An arginine on a loop of the target, a glutaredoxin domain-containing protein from Rhabditina, offers a binder three things at once: a positive charge, a long aliphatic stem and an accessible backbone.

Target sequence: MGGVTSKVNVDVVQEQVKKDPVVMYTKNSCTFCNKAKDLFSDVKVAYKEVNLDSLKEAQPQDYLGIVNGLVYTTRQTSVPQIFICGRFVGGFTELEALRNAGHLFEAIAQCTGENAPQE

Starting minibinder, 81 residues: PSEDEELEQLKEILITILKQDAGLDEEQAEDIIEFIEENPDNPEEVIAEVASLFNEDSFFSDQLIEVVLAFMEALKERQEQ

All structures and binding effects here are computed, and none is measured at the bench.

The binder's helix 1 runs from target Ser6 and Lys7, across target Val8, Val71 and Tyr72, to that arginine, Arg75, and nearby Thr77. Its helix 4 lies against target Leu64, Val67 and Asn68. Each design mutates the template, meaning the best binder so far, and is compared with it.

## Design 1

After p.Glu6Asp, p.Gln20Arg and p.Asp62Leu, the predicted affinity is far lower. In the template, binder Glu6 hydrogen-bonds to target Ser6 and the Lys7 backbone, and binder Gln20 to the Arg75 loop. The mutant cannot be placed reliably, so explanations are tentative: aspartate may fall short, and the new arginine may repel target Arg75.

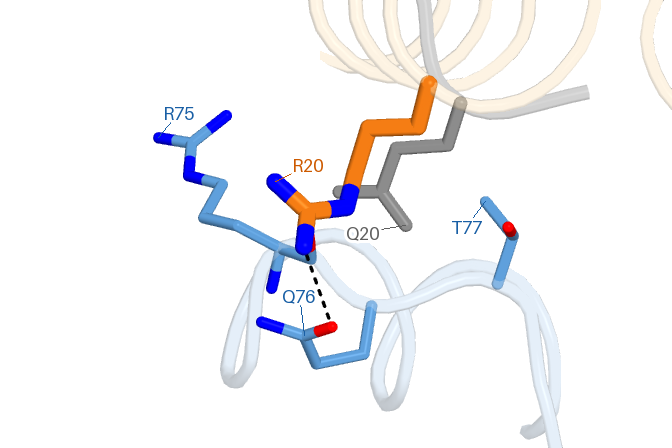
p.Gln20Arg beside target Arg75, Gln76 and Thr77, with the old side chain gray, the new one orange and target residues blue. Each close-up shows one of several predicted models, with close polar atoms joined by dashes; the discussion ignores those that don't recur across predictions.

## Design 2

Summed up briefly, the prediction for p.Glu6Leu, p.Glu12Gln and p.Ala70Lys is far worse. No trustworthy complex emerges. Leucine cannot make the side-chain hydrogen bonds of binder Glu6, glutamine lacks the charge that pairs with target Arg75, and lysine would bring a like charge to target Lys7. Any of these could contribute.

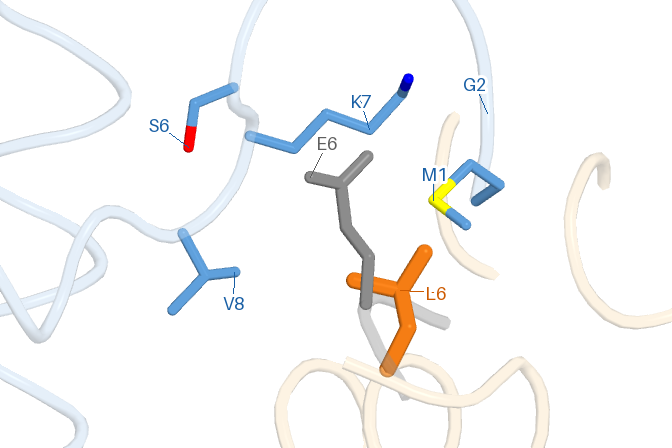
p.Glu6Leu with target Ser6, Lys7 and Val8.

## Design 3

For p.Gln9Met, p.Val67Thr and p.Gln79Arg, the predicted outcome is a gain of affinity. Binder Met9 covers target Val8 and Tyr72 as glutamine does, but probably suits their nonpolar surfaces better. Binder Thr67 turns a glancing contact with target Asn68 into a hydrogen bond, while position 79 stays off the interface. The credit cannot be divided, and all three enter the template.

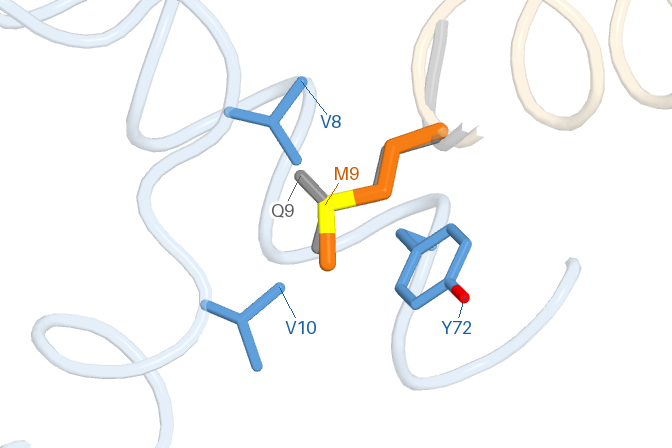
p.Gln9Met with target Val8, Val10 and Tyr72.

## Design 4

The p.Thr16Ile, p.Gln20Asn and p.Phe60Met mutant is expected to bind more avidly than the template. Binder Ile16 keeps threonine's partners, target Val71 and Arg75, and may match their hydrocarbon better. Binder Asn20 holds the Arg75 backbone but now only rests against Thr77. Binder Met60 keeps target Thr77 and gives up Val67 and Val71, and binder Asp62 loses a salt bridge to target Lys56. These losses leave the gain poorly explained. All three mutations are carried forward.

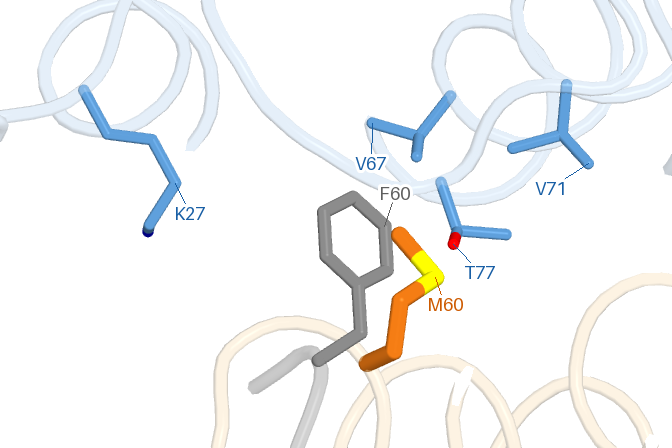
p.Phe60Met with target Lys27, Val67, Val71 and Thr77.

## Design 5

Prediction: p.Phe59Met, p.Met60Ser and p.Gln63Leu in the binder greatly weaken binding. Position 59 lets go of target Lys27, Leu52 and Val67, and position 60 of Thr77. Binder Leu63 still meets target Val67 but cannot hydrogen-bond to Asn68 or the Leu64 backbone. Helix 4 probably loses too much at once.

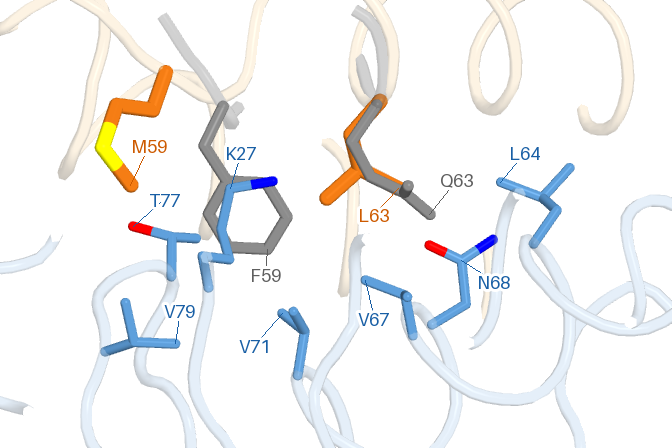
p.Gln63Leu and p.Phe59Met with target Lys27, Leu64, Val67 and Asn68.

## Design 6

After p.Ile16Tyr, p.Gln63Leu and p.Glu77Tyr, the computed affinity is much lower. Binder Tyr16 leaves target Val71 and takes over the Arg75 backbone bond and Thr77 contact from binder Asn20, which suggests crowding. Binder Leu63 again lacks glutamine's hydrogen bonds, and a new contact between binder Tyr77 and target Met1 does not compensate.

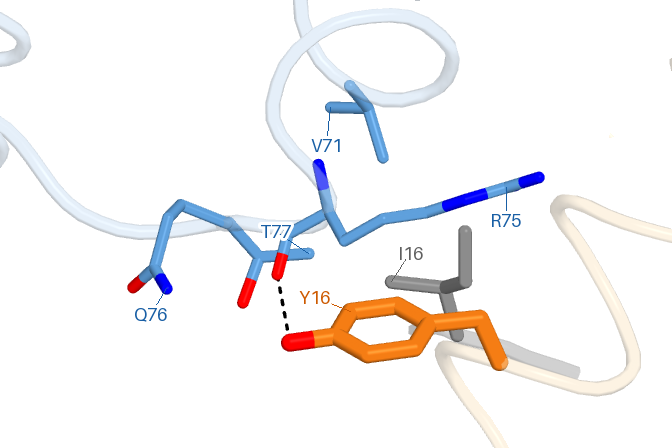
p.Ile16Tyr with target Val71, Arg75 and Thr77.

## Design 7

In a word, p.Leu10Met, p.Glu12Lys and p.Glu77Asp are predicted to be neutral. Binder Met10 keeps target Lys7 but loses Val8, and binder Asp77 stays clear of the target. Binder Lys12 still lies on Tyr72 without the salt bridge to Arg75, so that bridge appears dispensable. The template is unchanged.

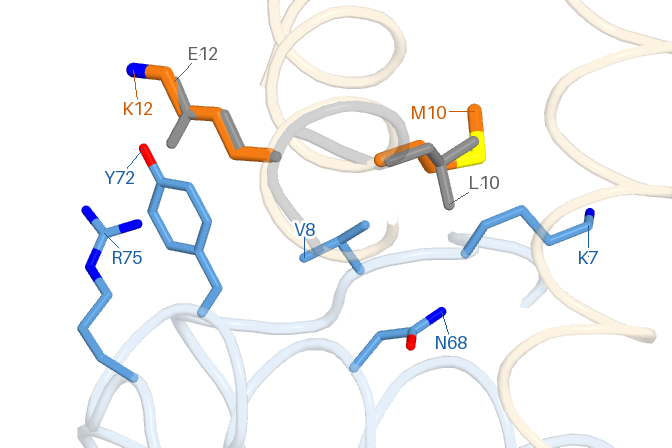
p.Leu10Met and p.Glu12Lys with target Lys7, Val8, Tyr72 and Arg75.

## Design 8

For p.Ile13Val, p.Asn20Gln and p.Gln63Val, the predicted outcome is little change in affinity. The smaller binder Val13 loses target Val8, while binder Gln20 regains hydrogen bonds to Thr77. Binder Val63 gives up glutamine's hydrogen bonds and sits against target Tyr63 and Val67. Gains and losses may cancel, and the template stays.

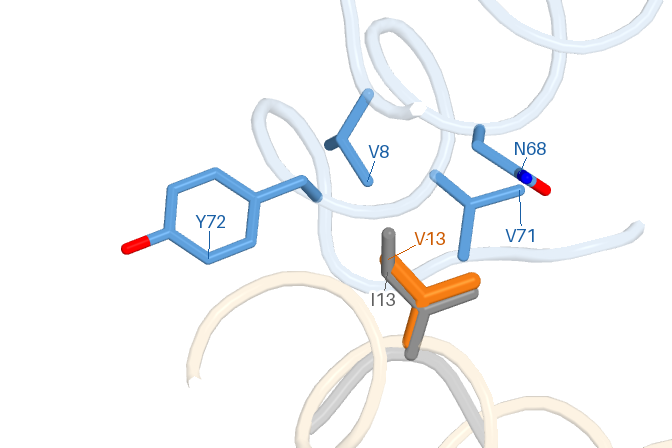
p.Ile13Val with target Val8, Asn68, Val71 and Tyr72.

## Design 9

The p.Glu12Asp and p.Phe59Glu mutant is expected to bind about as well as the template. The bridge to target Arg75 disappears again, and binder positions 59 and 60 both disengage. New links may offset this, from binder Asp62 to target Lys56 and from binder Gln63 to the backbone of target Val67. Neither mutation is kept.

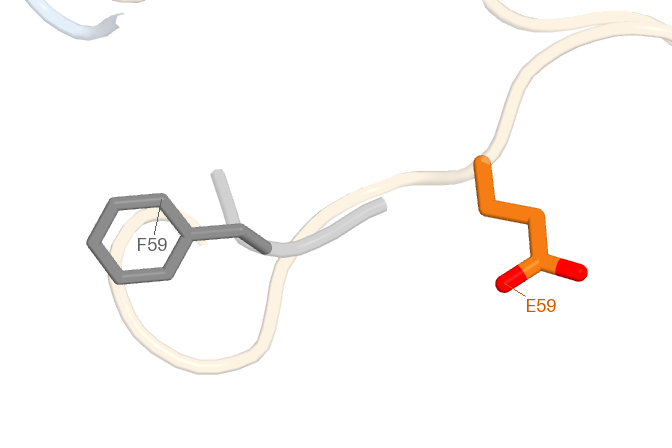
p.Phe59Glu, with the old binder laid onto the new pose and no target residue near enough to draw.

## Design 10

Prediction: p.Pro1Trp, p.Thr67Glu and p.Ala70Phe sharply weaken binding. Binder Glu67 loses threonine's hydrogen bond to target Asn68, and binder Trp1 only grazes Val8. Binder Phe70 reaches target Leu64 as well as Lys7. Other helix 4 contacts form, but binder Asn20 loses the Arg75 backbone, so the larger side chains may unsettle the fit.

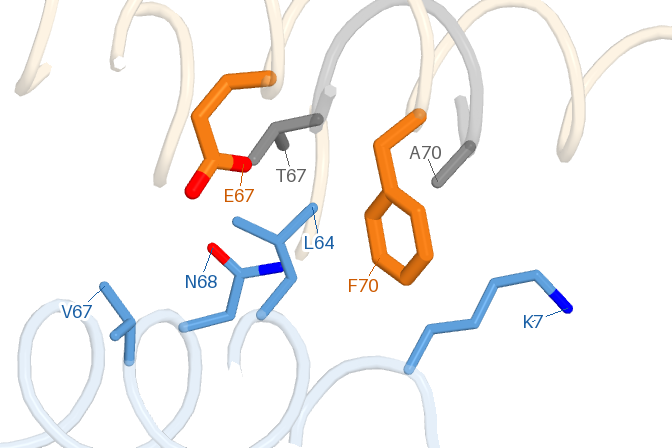
p.Ala70Phe and p.Thr67Glu with target Lys7, Leu64, Val67 and Asn68.

## Design 11

After p.Glu6Lys, p.Asn20Ser and p.Ala70Leu, the modelled affinity is lower. Binder Lys6 leaves target Lys7 for Val4, and binder Ser20 bonds to Thr77 instead of the Arg75 backbone. Binder Leu70 adds target Leu64, but the binder shifts and its Leu10 loses Lys7. Disruption around that target lysine is a plausible cause.

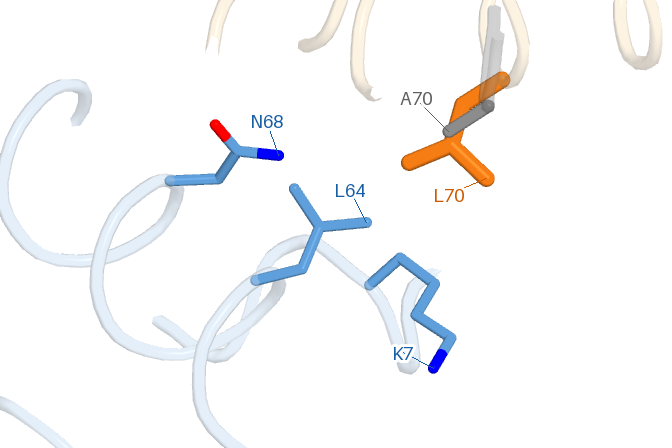
p.Ala70Leu with target Lys7, Leu64 and Asn68.

## Design 12

One word sums up the prediction for p.Ile17Lys, p.Ala70Gly and p.Glu77Ala: worse. Where isoleucine merely brushes target Thr77, binder Lys17 hydrogen-bonds to Asn68, apparently displacing binder Gln63 from it. Binder Gly70 scarcely reaches target Lys7, binder Glu6 stops resting on that lysine, and binder Asn20 loses its Arg75 bond. Binder position 77 remains uninvolved.

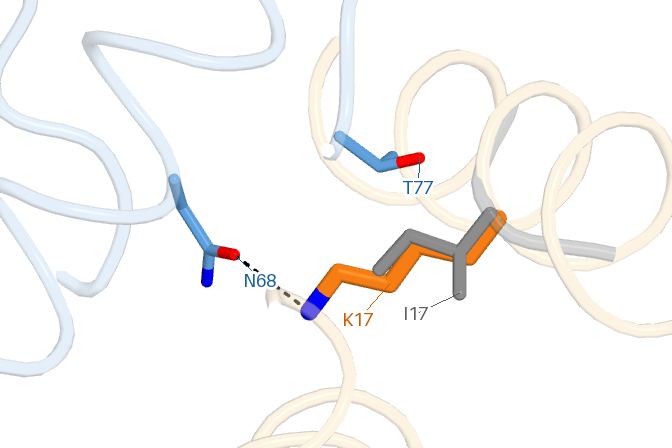
p.Ile17Lys with target Asn68 and Thr77.

## Design 13

For p.Leu14Ile and p.Asp62Glu, the computed result is a gain of affinity. Binder Glu62 forms a salt bridge with target Lys56, which aspartate does not hold steadily, so the extra methylene probably supplies the reach. Position 14 has no lasting target contact before or after, though it could act through the binder's fold. Both mutations join the template.

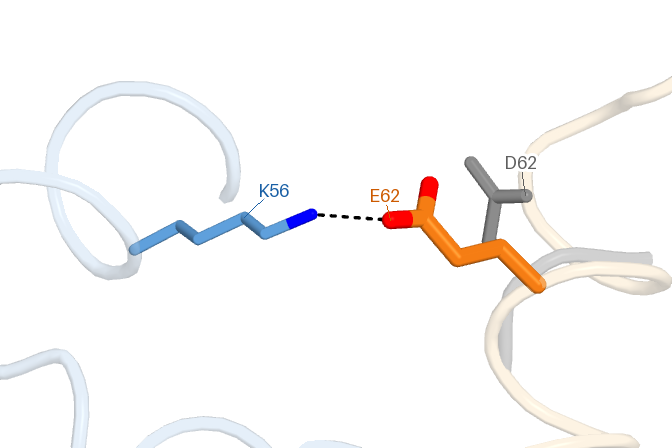
p.Asp62Glu with target Lys56.

## Design 14

The p.Glu6Arg, p.Ile16Glu and p.Glu66Gly mutant is predicted to bind far less avidly than the template. Binder Arg6 abandons target Ser6 and Lys7. Binder Glu16 keeps isoleucine's partners but puts a charge against nonpolar Val71 without bridging to Arg75. Binder Gly66 almost loses target Leu64 and may also loosen helix 4.

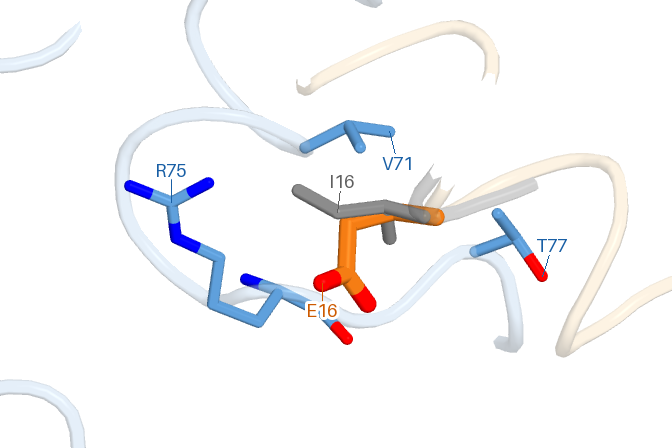
p.Ile16Glu with target Val71, Arg75 and Thr77.

## Design 15

Prediction: p.Glu6Asn, p.Ile13Leu and p.Glu66Asp severely weaken binding. Binder Asn6 trades target Ser6 and Lys7 for Val4, while binder Asp66 keeps Leu64. Binder Leu13 loses target Val8 and Tyr72, and binder Ile16 slips off Val71. Although the mutations look conservative, together they seem to unseat helix 1.

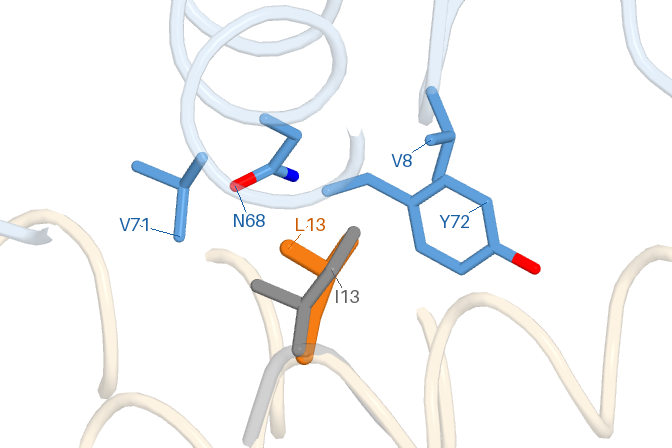
p.Ile13Leu with target Val8, Asn68, Val71 and Tyr72.

## Design 16

After p.Ser61Lys, p.Glu62Asp and p.Gln63Val, the predicted affinity is about the same. Binder Lys61 finds no partner, binder Asp62 drops the Lys56 bridge, and binder Val63 retains only target Val67. Binder Glu6 also loses its hold on Lys7. The contacts do not explain why this costs so little. The template stays.

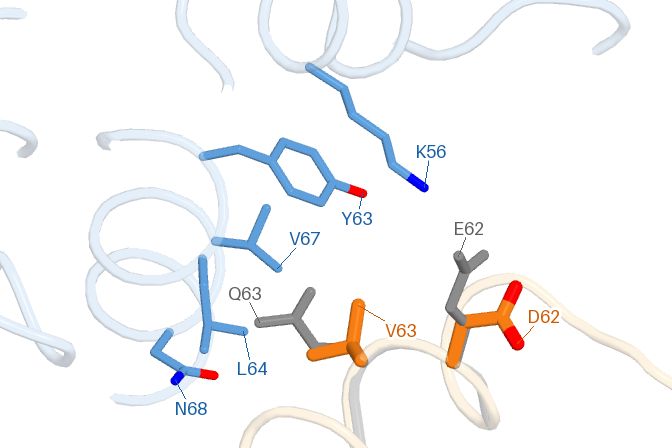
p.Gln63Val and p.Glu62Asp with target Lys56, Leu64, Val67 and Asn68.

## The resulting binder

Design 13 is the best overall and is predicted to bind far better than the start. It carries p.Gln9Met, p.Leu14Ile, p.Thr16Ile, p.Gln20Asn, p.Phe60Met, p.Asp62Glu, p.Val67Thr and p.Gln79Arg, and its interface is modelled with confidence.

Final sequence: PSEDEELEMLKEIIIIILKNDAGLDEEQAEDIIEFIEENPDNPEEVIAEVASLFNEDSFMSEQLIETVLAFMEALKERREQ

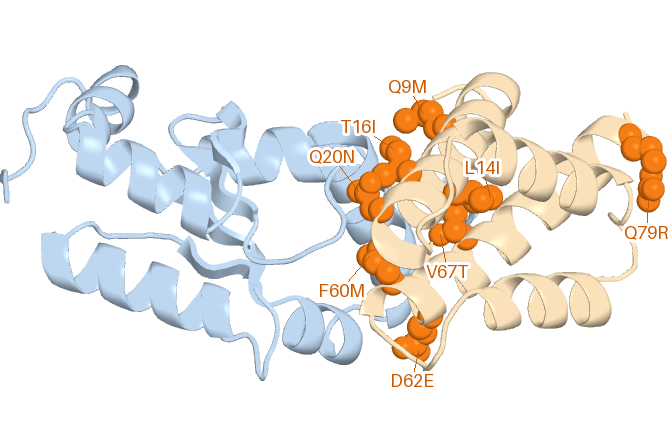
The final complex, target pale blue and binder pale orange, with side chains that differ from the start as orange spheres.

Since mutations always come in groups, preferences at single positions are inferences. On helix 1, the predictions favor a nonpolar stripe of Met9, Leu10, Ile13 and Ile16 over target Val8, Val71, Tyr72 and the stem of Arg75. Polar residues secure its ends: binder Glu6 at target Ser6 and Lys7, and an amide at binder position 20, with Asp21, at the loop holding target Arg75 and Thr77.

On helix 4, they favor binder Thr67 and Gln63 as hydrogen-bond partners for target Asn68, binder Glu62 opposite Lys56, binder Glu66 against Leu64, and a small Ala70 beside target Lys7. The binder's charge at 12 and aromatic ring at 59 look negotiable, and valine is tolerated at 63.

Every design that replaces binder Glu6 or Ala70 is predicted to bind worse. The predictions also argue against tyrosine or glutamate at 16, leucine at 63, and stripping several neighboring contacts at once.